# Fitting a minibinder to a greasy, charged site on Mpet_1094

Oily side chains favor burial, while charged ones need water or a partner. This site on the Methanolacinia UPF0305 protein Mpet_1094 posed both demands at once, with leucines, valines and aromatic rings lying among acidic and basic groups.

Target sequence: MKASELFEAIKDDLSTISEYISLMKCIHETNSKDSATQSSILVEYDYAAYREIMNEACPNPDIVIESDRVEEFREALNRYFDEYAPGETDLRCYVTNISLYLVFIAKKPLHPPGIDVPDLKVIKGEDGHYYCSRKGKIFDGEPTLCRYCVCRPI

Starting 70-residue minibinder: MDMYEVGKQLQKVAYKAYKEGLSKEEIFQKLKEAFKELVPDIDVEDYEDWLREIVNEFVDYGPMAVFVYF

Co-folded model of the target and the binder:
């Protein structure tokens, strides 16, 4: 499929959750007051991507994206949400479509550069590439969602 | 156990406790108990700031916090 076709599908899906988007906008407007937390960095990163999707043209619209790889990633995301956030339908739609945009269209990390928790560090190198401590890891015989991410291993 | 797997299991515990309507302190105590079970050789006191951050993230941002361990 073309990147432009995926981009329009992403915009269409995000348009179905307007009440959830209003909540994310509200959180964004209150988020920047006194401290940057891990979730505040995450919320800002995803909301910035949301604004790019809705307000900017598709980057490289004629690039061909492998539909099978898109569907594999959707299935992996669905399994993640089924296990870790069941019943969060609007959150799933929001995160899934932003993640599809980041991975296949924008070529940006799944997690914001600057995030630093005991098991996840994402940095932007001076070479312009992104690096992530989770890249290439396999846990209990399962590849992580990081296999789709543009980050390189640290 | 790798801290990535610990984080994923802790967010499951936090999500469930949050959806049940438990208080911040109740969620924190559940995370401490889960941490001790997952990695009994590590002193949970060295990670209490991280556990409180997980609790605060769920209280402030709701289920969006699970995306960190994605």
């Amino acid at each position: 499929m073309k990147a432009s076709e995926l981009f329009e599908a992403i915009k269409d899906d995000l348009s179905t959750i307007s009440e959830y988007i209003s909540l994310m906008k509200c959180i964004h407007e209150t988020n920047s007051k006194d401290s940057a937390t891990q979730s505040s960095i995450l919320v800002e990163y995803d909301y910035a991507a949301y604004r790019e999707i809705m307000n900017e043209a598709c980057p490289n619209p004629d690039i061909v994206i492998e539909s099978d790889r898109v569907e594999e990633f959707r299935e992996a995301l669905n399994r993640y949400f089924d296990e870790y956030a069941p019943g969060e339908t609007d959150l799933r739609c929001y995160v899934t479509n932003i993640s599809l945009y980041l991975v296949f269209i924008a070529k940006k990390p799944l997690h914001p550069p600057g995030i630093d928790v005991p098991d996840l560090k994402v940095i932007k190198g001076e070479d312009g590439h992104y690096y992530c401590s989770r890249k290439g890891k396999i846990f209990d015989g399962e590849p992580t969602l990081c296999r789709y991410c543009v980050c390189r291993p640290i | 156990m790798d801290m990535y797997e610990v984080g994923k299991q802790l967010q499951k515990v936090a999500y469930k406790a949050y959806k049940e309507g438990l208080s911040k302190e109740e969620i924190f105590q559940k995370l401490k108990e889960a941490f001790k079970e997952l990695v009994p050789d590590i002193d949970v006191e060295d990670y209490e700031d991280w556990l409180r951050e997980i609790v605060n993230e769920f209280v402030d941002y709701g289920p969006m916090a699970v995306f960190v361990y994605f």

All structures here were computed, and so was every judgment of whether a mutation helped or hurt binding; nothing was measured. Each candidate was built on, and compared with, the best design so far, called the working design.

## 1. E53S

E53S was evaluated for its effect on binding, and the predicted call was neutral. In the binder's third helix, E53 had only grazed target T37 and Q38, and serine made no lasting contact. There was apparently little to lose, and the working design stayed unchanged.

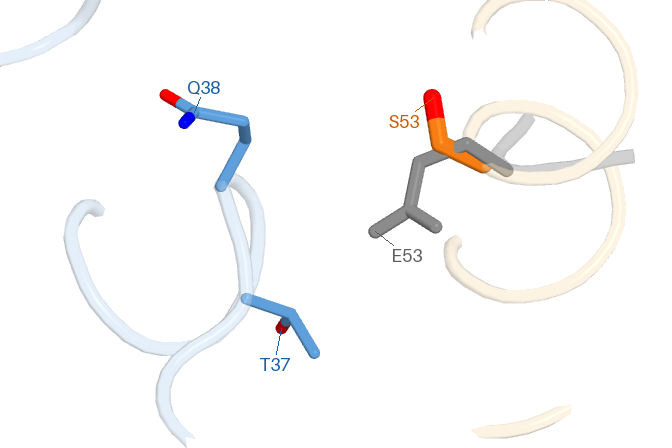
E53S near target T37 and Q38, with the old side chain gray, the new one orange and target residues blue. Each close-up shows one of several predicted models, with close polar atoms joined by dashes; the text counts only contacts that most of the models share.

## 2. Y69Q

The Y69Q variant was predicted to bind about as strongly. In the binder's fourth helix, tyrosine had rested against target D119, whereas glutamine lay against H111 in a shifted pose. The ring seemed dispensable, but with no advantage to replacing it, Y69 stayed.

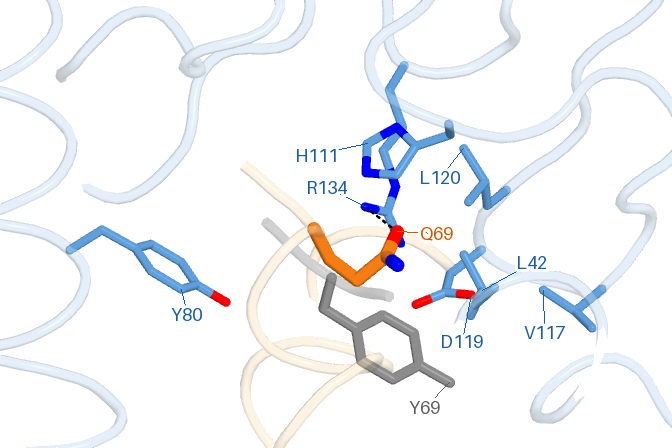
Y69Q with nearby target residues, including H111, D119 and R134.

## 3. M64I

The computed verdict on M64I was a large gain. Methionine, in the fourth helix, had touched target D46, L91, Y94 and V95. Isoleucine kept L91 and Y94 and added V43, while binder D2 picked up a salt bridge to target R134. A compact, less flexible hydrocarbon may have suited this oily patch better. M64I entered the working design.

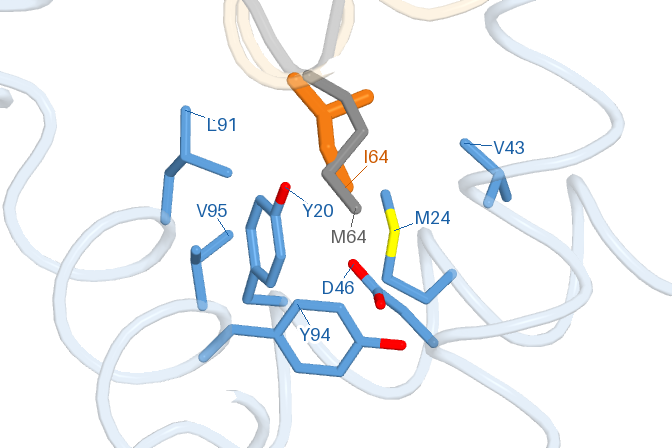
M64I among target V43, D46, L91, Y94 and V95.

## 4. F70R

F70R was assessed next, and the predicted call was strongly unfavorable. The binder's terminal phenylalanine had nestled among target L77, Y80, V95, L110 and L145. Arginine lost L77 but formed a salt bridge with D46 and hydrogen bonds to S99 and the L110 backbone. These probably could not repay the cost of putting a charge in a greasy pocket, and F70 stayed.

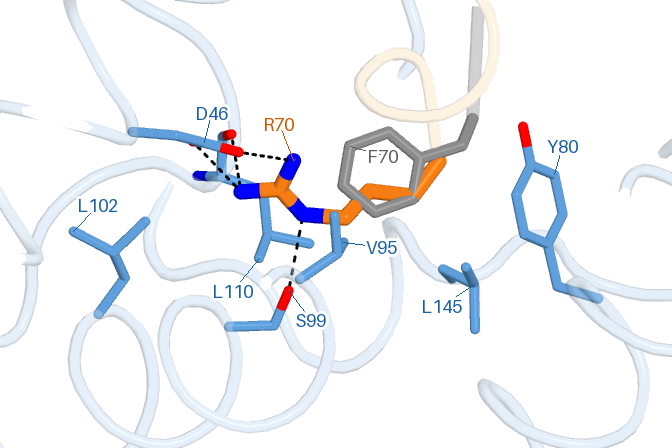
F70R amid target D46, Y80, V95, S99, L110 and L145.

## 5. E53T

The E53T variant was expected to bind less strongly and was dropped. Threonine brushed target Q38 and S39, much as glutamate had brushed T37 and Q38, so the local contacts explained little. Since serine had been tolerated, one possible cause was threonine's branching next to the backbone, which helices accommodate poorly.

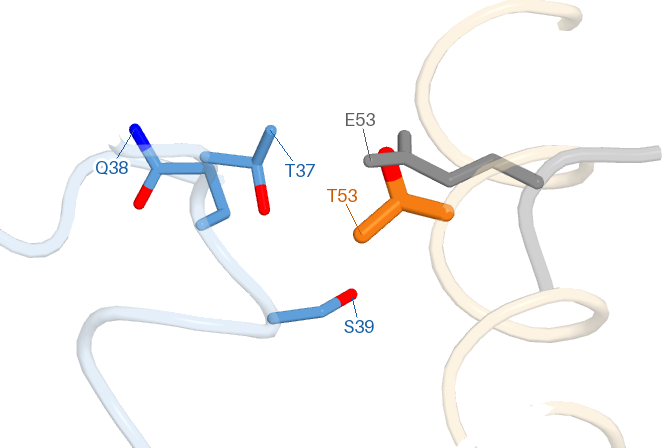
E53T beside target T37, Q38 and S39.

## 6. E5W

For E5W, the modelled verdict was a loss. In the binder's first helix, E5 had formed a salt bridge with target R134 and leaned on F139. Tryptophan found no stable partner, so the mutation apparently gave up a charge pair for unused bulk. E5 was retained.

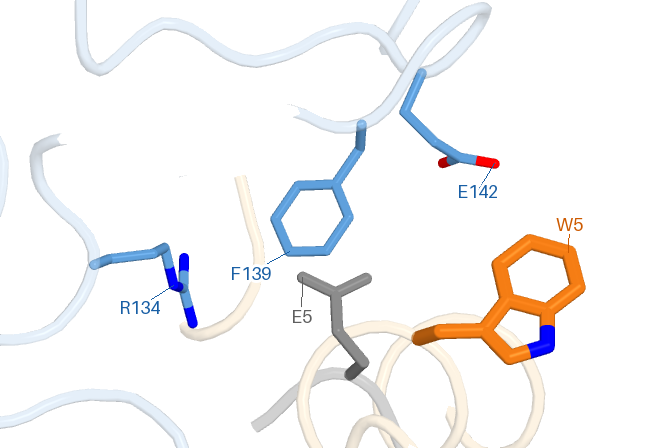
E5W near target R134, F139 and E142.

## 7. V68L

The predicted effect of V68L on binding was highly unfavorable. In the fourth helix, valine had touched target Q38 and S39, with its backbone hydrogen-bonded to H111. Leucine met L42 instead, and its backbone bonded to R134. The longer side chain may have reseated the binder's tail less comfortably, and it was not kept.

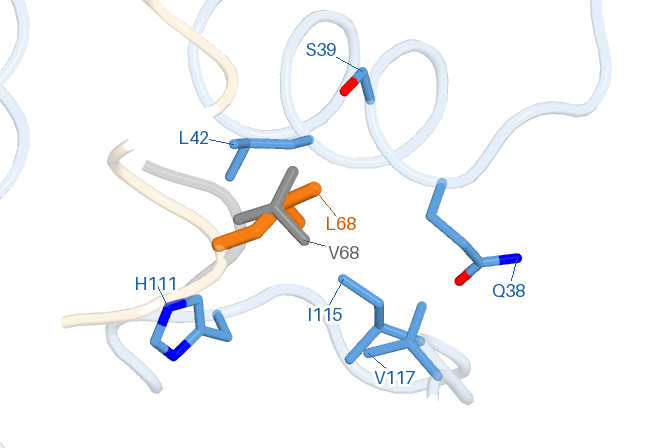
V68L with target Q38, S39, L42 and H111 among its neighbors.

## 8. M3I

The M3I variant was predicted to bind much less strongly, so methionine stayed. At the start of the first helix, M3 had made a backbone hydrogen bond to target D119. Isoleucine lost that bond and pressed against P118 and D119. Its branched shape may have fitted this loop poorly, though the contacts hardly explained so large a drop.

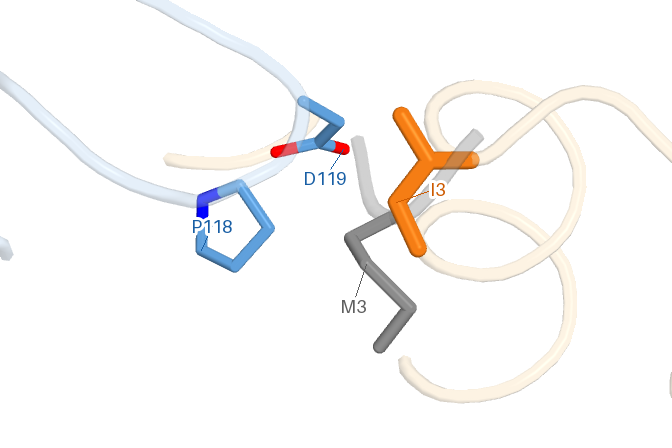
M3I against target P118 and D119.

## 9. D2L, V68L and F70I

Together, D2L, V68L and F70I drew a computed verdict of a heavy loss. In the binder's opening loop, leucine traded D2's salt bridges with target R134 and K137 for contact with F139. Binder L68 moved onto target L42 and I115, while binder I70 held target L77, Y80 and L145 but lost V95 and L110. V68L had already fared badly alone, so the other mutations' share was unclear. None was kept.

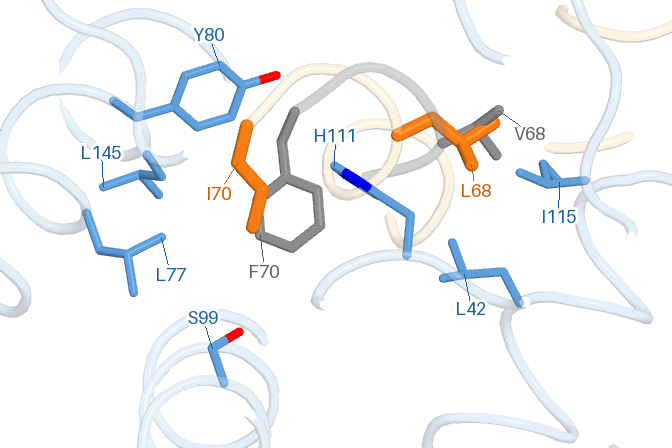
F70I and V68L with target residues including L42, L77, Y80, I115 and L145.

## 10. K8R

K8R was evaluated, and the predicted call was favorable. Both lysine and arginine, in the first helix, lay against target Y84, so no new contact accounted for the result. Arginine's flat, charged tip can stack well on aromatic rings, which may have improved the existing one. K8R joined the working design.

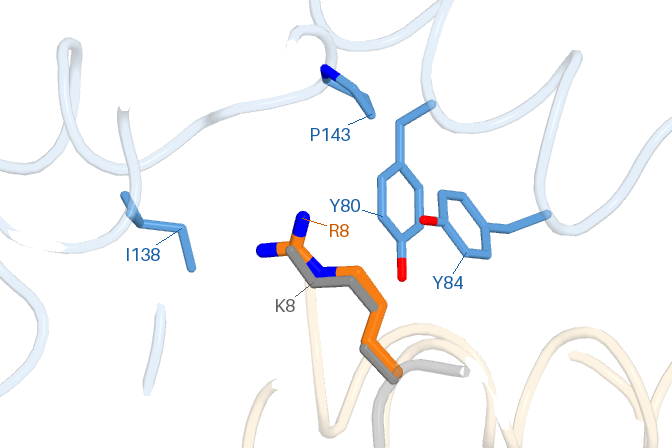
K8R near target Y80, Y84, I138 and P143.

## 11. E57D, A65D and F70V

The variant combining E57D, A65D and F70V was expected to bind far more weakly, and all three were discarded. In the third helix, D57 kept a hydrogen bond to target S39 but lost the one to T37. In the fourth, A65 had skimmed target S39, whereas D65 brought a charge near oily L91. Binder V70 kept its packing with target L145 but left L77, Y80, L110 and H111, and the pose shifted. An underfilled pocket was a plausible cause, though not an isolated one.

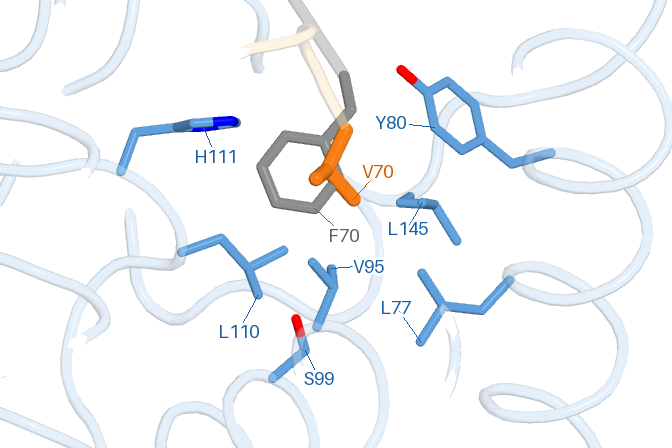
F70V with target residues including L77, Y80, L110, H111 and L145.

## 12. E53R, Y61Q and F67T

For E53R, Y61Q and F67T together, the modelled verdict was a gain. Binder E53 had hydrogen-bonded to target Q38, while arginine reached D116 with a salt bridge and a bond to its backbone. Later in the third helix, Q61 gave up tyrosine's contacts with target I27, N31 and S40, keeping S39 and adding V43. In the fourth helix, T67 shed phenylalanine's contacts with target Y80, F81 and L91, kept V95 and made a backbone hydrogen bond to H111.

Better polar pairing may have outweighed the lost rings, but no single mutation could be credited. All three were carried forward.

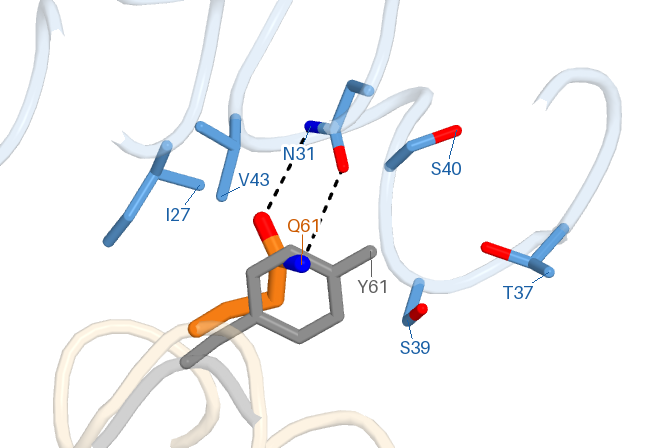
Y61Q beside target residues including I27, N31, S39, S40 and V43.

## 13. M3H and R53Q

M3H and R53Q were assessed as a pair, and the predicted call was favorable. Binder H3 touched target D119 as well as methionine's partner, P118. Binder Q53 lost the salt bridge to target D116 but still bonded to its backbone, suggesting that the charge was not essential. Meanwhile, binder Q61 gained hydrogen bonds to the backbone of target L42 and V43. Their separate effects were unknown, and both mutations entered the working design.

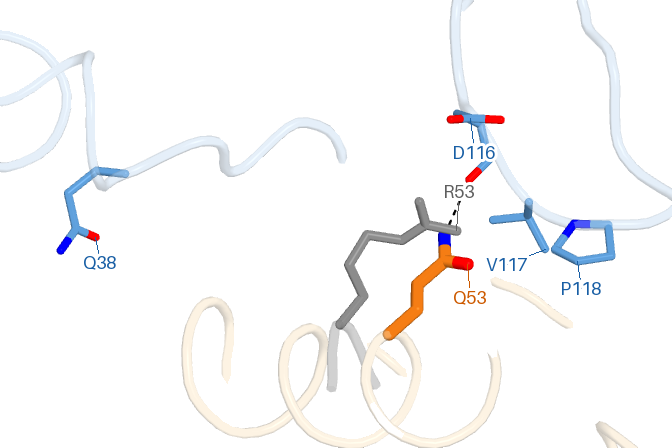
R53Q near target Q38, D116, V117 and P118.

## 14. Y4F

The Y4F variant was predicted to bind less strongly, and tyrosine stayed. In the first helix, phenylalanine still touched target R134, F139 and T144 but lost K137, which also lost its salt bridge with binder D2. The missing hydroxyl had perhaps helped seat the ring along this charged loop.

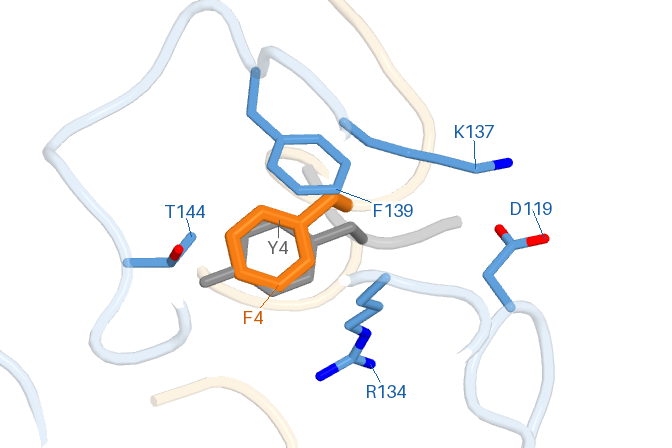
Y4F among target D119, R134, K137, F139 and T144.

## 15. V66A

The computed verdict on V66A was a large loss. Valine, in the fourth helix, had sat against target Y80, Y84 and A85, with a backbone hydrogen bond to Y80. Alanine only grazed Y84 and A85 and lost that bond. Removing two methyl groups probably left a gap, and V66 was retained.

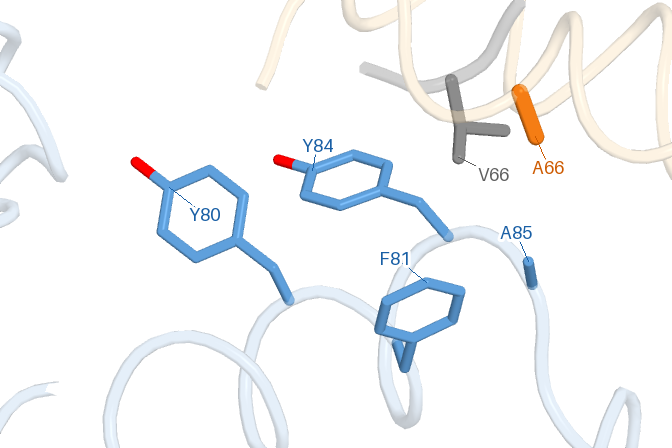
V66A beside target Y80, F81, Y84 and A85.

## 16. Q11R and Q61F

Q11R and Q61F were evaluated together, and the predicted call was strongly unfavorable. In the first helix, R11 exchanged glutamine's hydrogen bond to target Y80 and contact with Y84 for a salt bridge to D119. Binder F61 touched target I27, S39, S40 and V43, but its ring could not replace glutamine's hydrogen bonds to the L42 and V43 backbone. Either loss could have mattered, and neither mutation was kept.

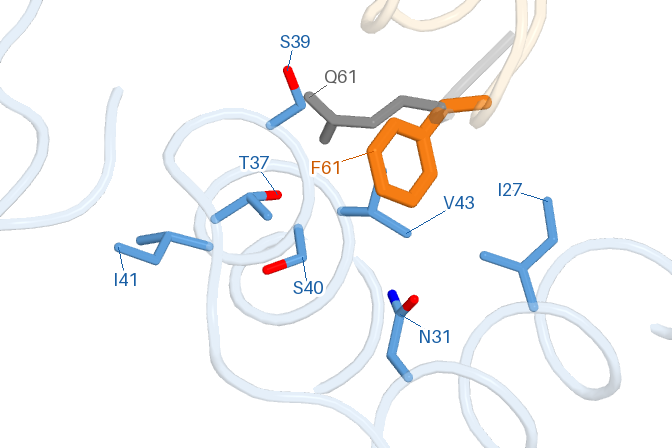
Q61F near target residues including I27, S39, S40 and V43.

## What the target favors

The best design was candidate 13, carrying M3H, K8R, E53Q, Y61Q, M64I and F67T. It had a confidently modelled interface and was predicted to bind far better than the start.

Final sequence: MDHYEVGRQLQKVAYKAYKEGLSKEEIFQKLKEAFKELVPDIDVEDYEDWLRQIVNEFVDQGPIAVTVYF

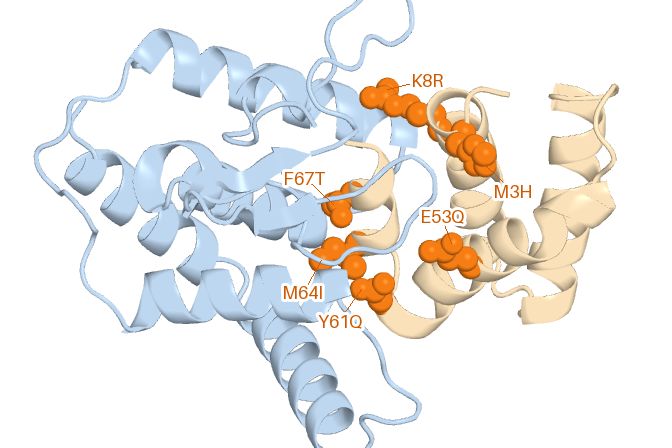
The final complex, with the target pale blue, the binder pale orange and the side chains that differ from the start as orange spheres.

The predictions favored closely fitted hydrophobic side chains at the binder's C-terminal end: I64 against target V43 and L91, V66 against Y80 and Y84, V68 by L42, and F70 among L77, Y80, V95 and L145.

Around that core, they favored polar or charged partners. Binder Y4 and E5 lay along the target loop bearing R134 and F139, while binder R8 and Q11 engaged target Y80 and Y84. Binder K12 and K19 paired with target E83 and E88, and binder Y15 covered target A85 and P86, though these three were never varied. Binder H3, Q53, Q61 and T67 were favored only in combination, with both glutamines bonding to the target's backbone.

The predictions argued against a charge at binder position 70, alanine at 66, leucine at 68, isoleucine at 3, threonine at 53, tryptophan at 5 and removing the hydroxyl at 4. A new salt bridge was no guarantee of a predicted gain, particularly where it displaced a well-fitted hydrophobic group.